# Designing a minibinder against YeiA

The target is the bacterial protein YeiA.

Target sequence: MSAFSFNTTYQPIGDQQKDAIAQIGIMQNRAVQANLAYQSCRDSGALFKVLHQVNNELHDLLDSLENHTPLVRKNADELIALLLLFTRQVGQSRTDLI

Starting minibinder: MLKLIIIMLQTLLDILEKIMNMMKGIPEKAKEKVKEMKKMLEKASKSEDEKKVKKTIKIVIKKIRKLIKMLMKQIKINALEAKLNQ

Predicted complex (target, then binder):
Amino acid sequence: MSAFSFNTTYQPIGDQQKDAIAQIGIMQNRAVQANLAYQSCRDSGALFKVLHQVNNELHDLLDSLENHTPLVRKNADELIALLLLFTRQVGQSRTDLI
Amino acid sequence: MLKLIIIMLQTLLDILEKIMNMMKGIPEKAKEKVKEMKKMLEKASKSEDEKKVKKTIKIVIKKIRKLIKMLMKQIKINALEAKLNQ
Repeated sequence: MSAFSFNTTYQPIGDQQKDAIAQIGIMQNRAVQANLAYQSCRDSGALFKVLHQVNNELHDLLDSLENHTPLVRKNADELIALLLLFTRQVGQSRTDLI
Repeated sequence: MLKLIIIMLQTLLDILEKIMNMMKGIPEKAKEKVKEMKKMLEKASKSEDEKKVKKTIKIVIKKIRKLIKMLMKQIKINALEAKLNQ
């Protein structure tokens, strides 16, 4: 199955594999948005925005843990997906410069 | 669930470390704090004590949020310095 170019880090979730084709479409759109944000990293405003969004999601994660509520699975999966897409875009370009 | 959160935070720290290596004005102490947080998460990934792991995760999240706030400030400083040098 060569359609999967995006590696997720969670393994025990069988129902998410059934959704993998739909998630590939979502992740491709996020990859386009991440690539646009990366090209704007020459402009510090795009990096600032991404960091602000990550900080907000960390706040929500911390609230979930402190309130002893079950962590919402979707929020964790979305954070992982965003970070992996950002890492691929940043890592490829900066590795070429080094 | 807690193991998934650990992996997310480890990935985030790797990304932040790459960003810090590309930025001007990042103190070496901030990079050392990233390494300390990575050690804390590595220890937590091997622990079976859920209370300790959850506590470690909360501490690391709070430290990462402080680091991100510092990075956001440094981005603004670097942008202002670039304008003054035009």

All structures and binding effects here are computed estimates, and none has been tested experimentally.

## The middle of helix 1 and the face of helix 3

The first variant makes the swap L12V in binder helix 1, where leucine rests against the target's V54 and L58. It is expected to bind about as well as the parent, meaning the best design so far, which stays in place. The binder shifts and valine meets target L79 and L83, so new hydrophobic contacts may offset the old ones.

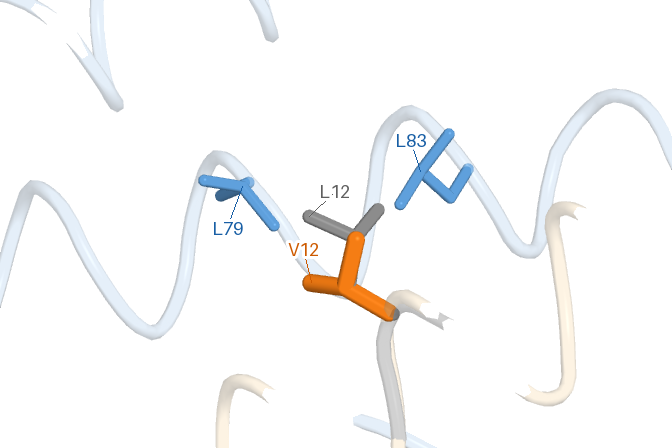
L12V beside target L79 and L83, with the old binder overlaid on the new pose, the old side chain gray, the new one orange and target residues blue. Throughout, dashed lines are the polar contacts of just the one model drawn; a bond that most other predictions lack is treated as absent in the text.

Next come L9Q and K58Q. Binder L9 only grazes target L58, while K58, in helix 3, lies along target L62, L65 and E66. The predicted verdict is strongly destabilizing for binding. No reliable pose emerges. Losing lysine's long, partly greasy side chain could matter, but either swap may be responsible.

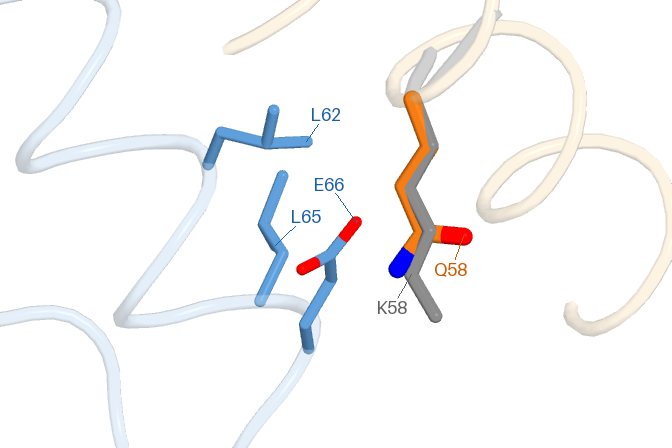
K58Q overlaid on the earlier pose, near target L62, L65 and E66.

I64N and R65N change neighbors in helix 3. I64 touches target L58, and R65 hydrogen-bonds to target N55 while lying against L58 and H59. If tested, this variant should come out far behind the parent. Its placement is uncertain, and two short polar side chains probably cover target L58 poorly.

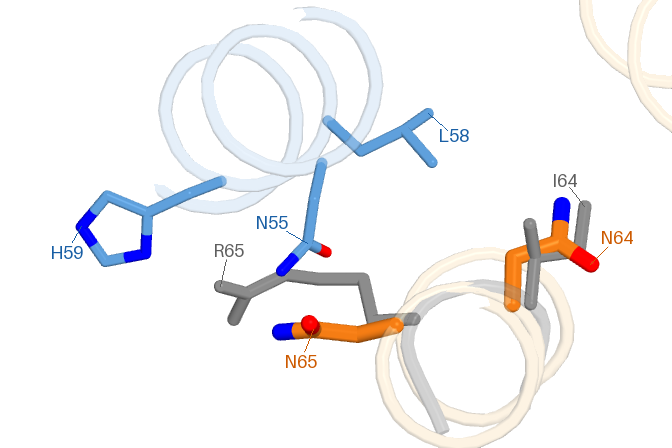
R65N and I64N overlaid on the earlier pose, near target N55, L58 and H59.

Farther along, M72E replaces a methionine that sits against target F48, L51 and H52. The variant is expected to match the parent, which is retained. Glutamate keeps the F48 contact and hydrogen-bonds to the backbone of H52, perhaps compensating for lost packing.

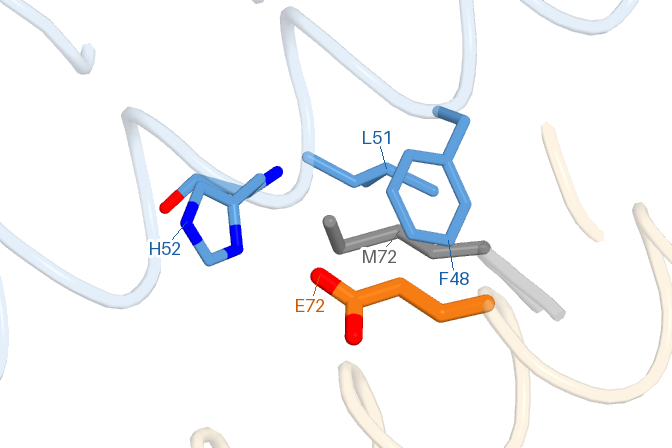
M72E with target F48, L51 and H52.

L12Y and R65N together alter the binder's contacts with target V54 and L58, and with N55 and H59. The pair is predicted to weaken binding. There is no dependable pose to inspect. Tyrosine may be too bulky where leucine and valine fit, or asparagine too short to replace arginine.

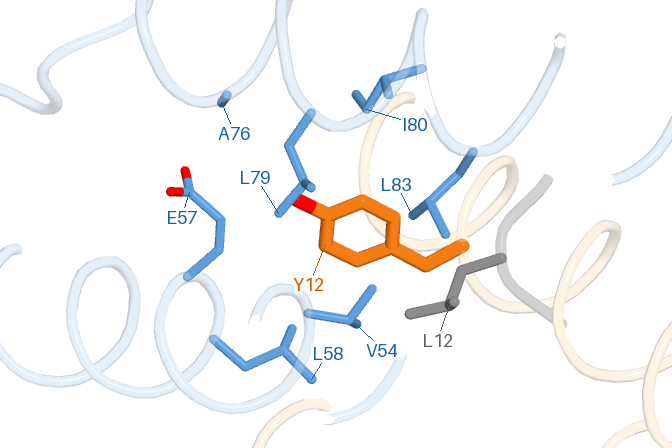
L12Y among target V54, E57, L58, A76, L79, I80 and L83.

## Around the target's F86 and C-terminal tail

I19L changes a helix 1 residue that touches target L47 and F86. In a binding test, it should beat the parent, and it is carried forward. Leucine keeps both contacts and adds target V90, while a shift in pose brings binder T11 onto target L83. Branching farther from the backbone seems to suit this hydrophobic patch.

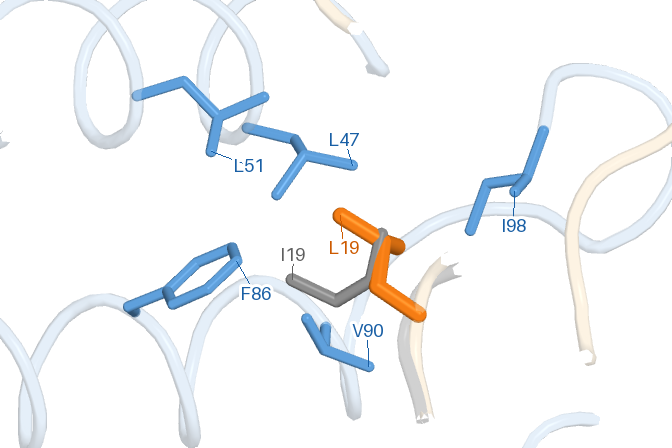
I19L with target L47, L51, F86, V90 and I98, the old binder overlaid on the new pose.

In the new parent, N78 of helix 3 touches the target's last residue, I98, and hydrogen-bonds to its backbone. Given N78Q, binding is expected to fall short of the parent's. Glutamine makes no lasting contact, and the shifted binder loses the contacts of T11 with target L83 and I15 with target F86. The extra carbon probably misplaces the amide.

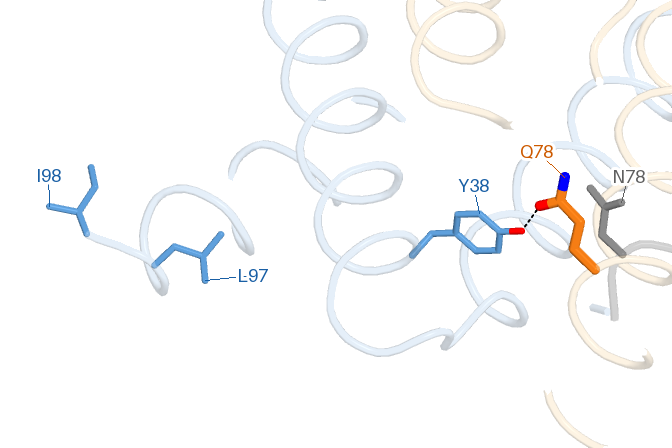
N78Q near target Y38, L97 and I98.

N78D changes the same I98-binding asparagine, keeping its size but adding a negative charge. The computed effect on binding is destabilizing. Aspartate finds no stable partner, and the pose moves. It cannot donate a hydrogen bond as asparagine can, which may explain the loss.

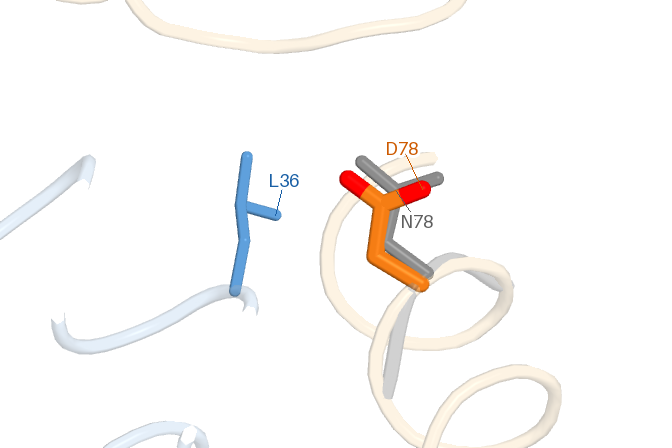
N78D near target L36, with the old binder overlaid on the new pose.

L9Q and N78G combine a swap at the light contact with target L58 and removal of the side chain that holds target I98. The variant should trail the parent if tested. Neither new residue keeps a contact. As the binder shifts, I15 gains target A31, but M8 loses target A76 and T11 loses target L83. This fits a need for asparagine at 78, though L9Q may contribute.

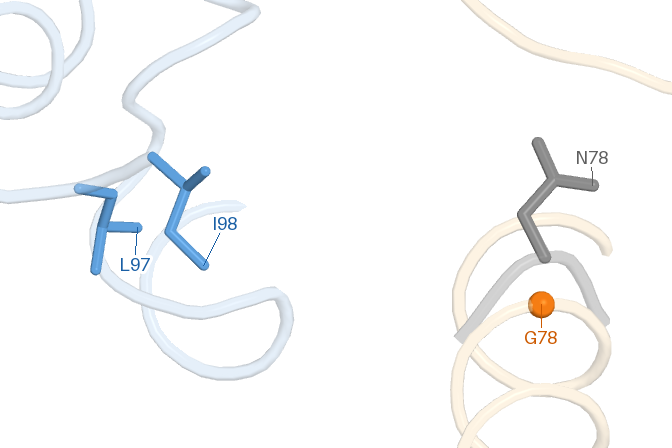
N78G near target L97 and I98.

L19K puts a positive charge where leucine meets target L47, F86 and V90. It is expected to bind less well than the parent. Lysine lies against target Y38 instead, and binder T11, L12 and I15 lose contacts with target L83 or F86. The hydrophobic patch likely makes a poor home for a charge.

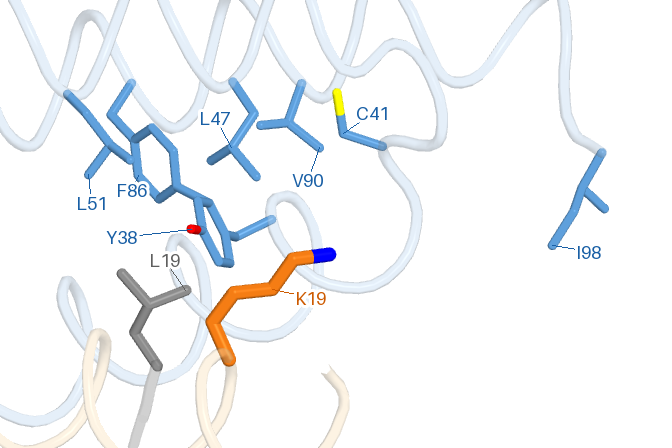
L19K among target Y38, C41, L47, L51, F86, V90 and I98.

## The ends of helix 1 and the start of helix 3

L4Y and M22K sit at opposite ends of helix 1. In the parent, L4 touches target I13 and Q17, while M22 brushes target V90 and I98. Together they are predicted to stabilize binding, and both join the parent. Tyrosine lies on target A76 and I80 and hydrogen-bonds to D77, while lysine hydrogen-bonds to the backbone of target V90 and S93. Either or both may help anchor the helix.

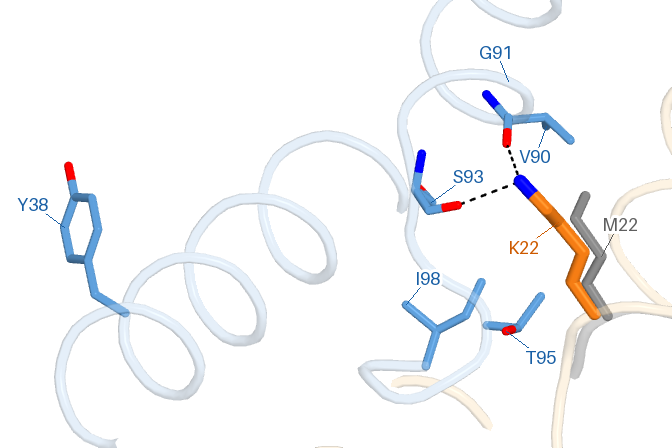
M22K with target Y38, V90, G91, S93, T95 and I98.

V53I and K54E fall early in helix 3. V53 has no regular target partner, whereas K54 rests on target L65 and hydrogen-bonds to its backbone and to H68. If tested, the variant should finish far behind the parent. It adopts a different pose, with E54 against target T69 and V72 and I53 still unengaged. Losing lysine's hydrogen-bond donor is a plausible cause, though it is not isolated.

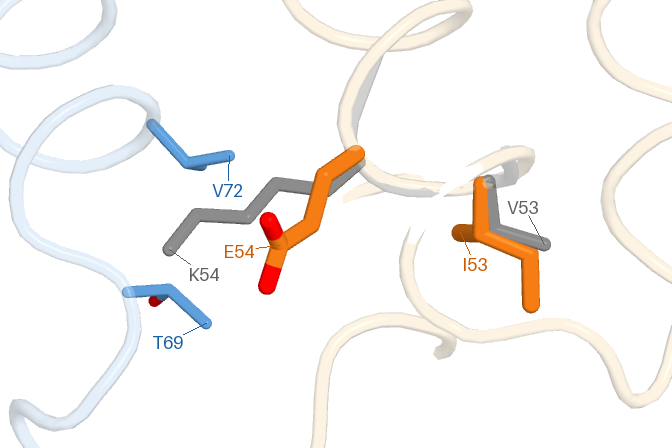
K54E and V53I near target T69 and V72, with the old binder overlaid on the new pose.

L19I and K22M restore two starting residues. L19 now touches target L47, L51, F86 and V90, and K22 bonds to the backbone of V90 and S93. The variant is expected to fall below the parent in binding. Isoleucine reaches only L47 and F86, and methionine touches V90 without the hydrogen bonds. The shifted binder also loses the contacts of I15 with target T87 and L16 with target F86. This agrees with the earlier preference for leucine, but leaves K22's share unsettled.

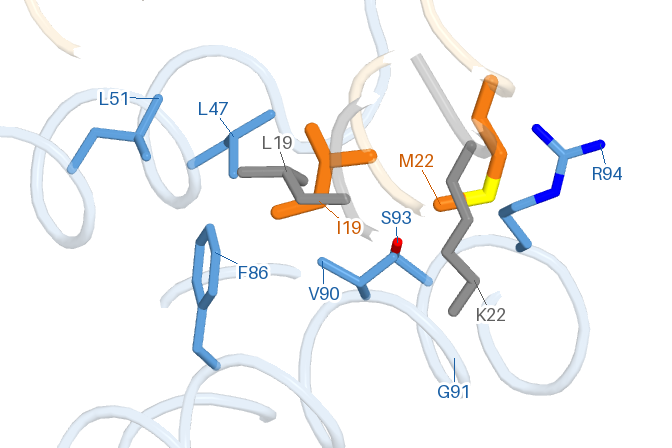
L19I and K22M with target L47, L51, F86, V90, G91, S93 and R94.

L19E puts a negative charge in place of the leucine contacting those same four hydrophobic residues. The modeled effect on binding is strongly destabilizing. Glutamate hydrogen-bonds to target Q39 and keeps only L47 of the four. Binder I15, L16 and K22 lose contacts with target L83, F86 and V90, respectively. The patch appears to disfavor either charge.

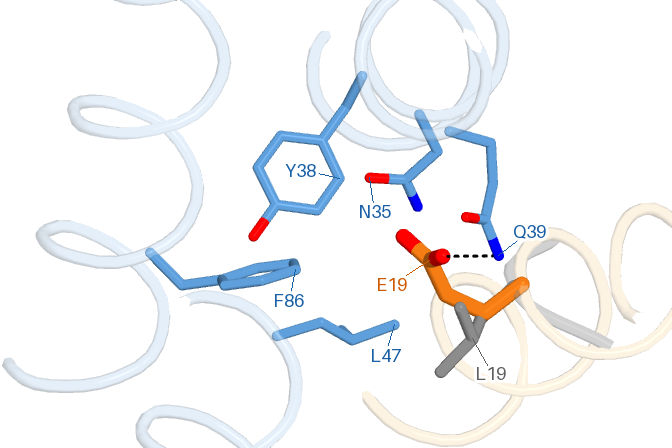
L19E with target N35, Y38, Q39, L47 and F86, the old binder overlaid on the new pose.

M1I and L16Q change the binder's first residue, which touches target V72 and R73, and a helix 1 leucine on target F86. This variant should bind far less well than the parent. It cannot be placed with confidence. A polar glutamine beside F86 may be costly, but M1I could also be involved.

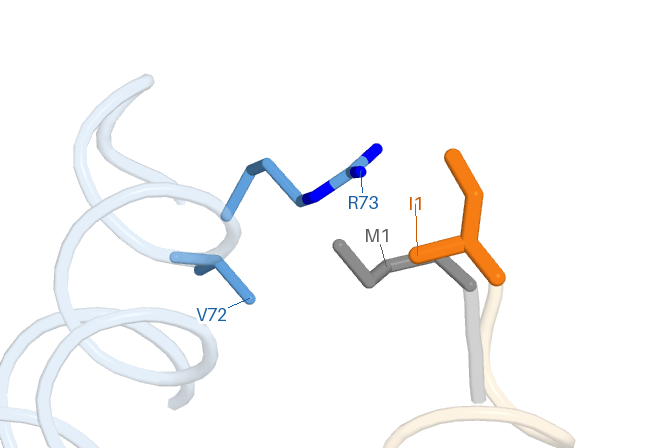
M1I overlaid on the earlier pose, near target V72 and R73.

## Near the target's I80 and F48

M8I replaces a helix 1 methionine lying on target L79, I80 and L83, while K69R changes a helix 3 lysine that skims target N55. Given both swaps, the variant is expected to surpass the parent, and it takes over. Isoleucine contacts target A76, L79 and I80, arginine still only skims N55, and binder Q86 gains target A37. The stiffer isoleucine may fit more snugly, but the contacts do not settle which swap helps.

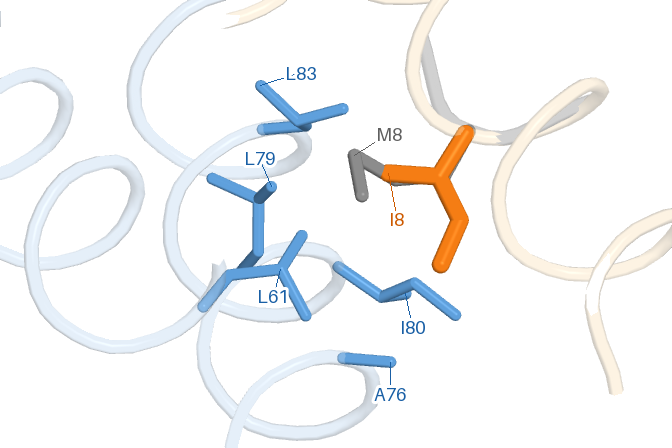
M8I among target L61, A76, L79, I80 and L83.

K76P replaces a lysine late in helix 3 that leans on target F48. The predicted verdict is neutral for binding, so the parent stays. Proline makes no sustained contact, and binder A82 gains target L97 as Q86 loses target A37. Although proline usually disrupts helices, it seems tolerated here, perhaps because this contact is peripheral.

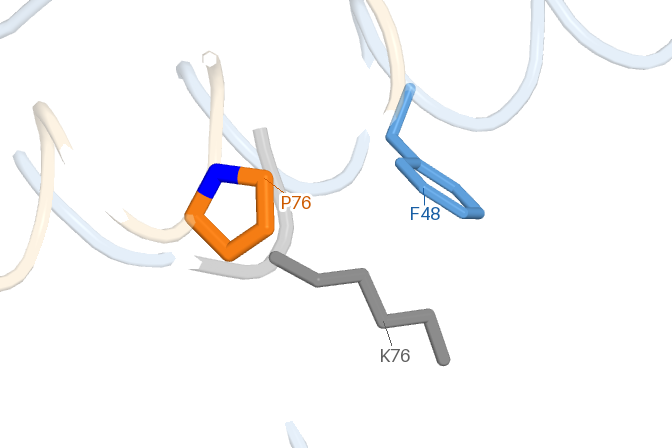
K76P beside target F48.

## The whole interface

The best design carries L4Y, M8I, I19L, M22K and K69R. It has a confidently modeled interface and is predicted to bind far better than the starting design.

Final minibinder: MLKYIIIILQTLLDILEKLMNKMKGIPEKAKEKVKEMKKMLEKASKSEDEKKVKKTIKIVIKKIRKLIRMLMKQIKINALEAKLNQ

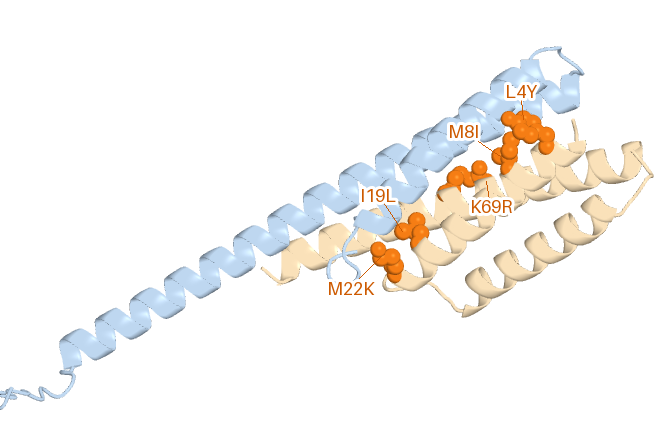
The final complex, with the target pale blue, the binder pale orange and side chains that differ from the start shown as orange spheres.

## What YeiA wants from a binder

The predictions favor two helices covering a broad hydrophobic surface. In helix 1, binder positions 8, 12, 15, 16 and 19 carry nonpolar side chains against a stretch running from target A76 to V90. The clearest preference is for leucine at 19, against target L47, L51, F86 and V90, where isoleucine does less well. Position 12 accepts leucine or valine. In helix 3, I61, I64, I68 and I75 line the target helix from S44 to L62, though none was varied alone.

Around this core, the models favor well-placed hydrogen bonds. Binder N78 reaches the backbone of target I98, and neither glutamine nor aspartate replaces it. Y4 reaches target D77, K22 the backbone of V90 and S93, K54 the backbone of L65 and H68's side of that site, and R65 reaches N55. Support for these four comes from paired swaps.

The predictions argue against a charge at 19 and against replacing N78. More tentatively, they discourage a bulky ring at 12, polar residues at 16 or 64, an acid at 54, and shorter side chains at 58 or 65. Positions 72 and 76, near target F48, appear more forgiving.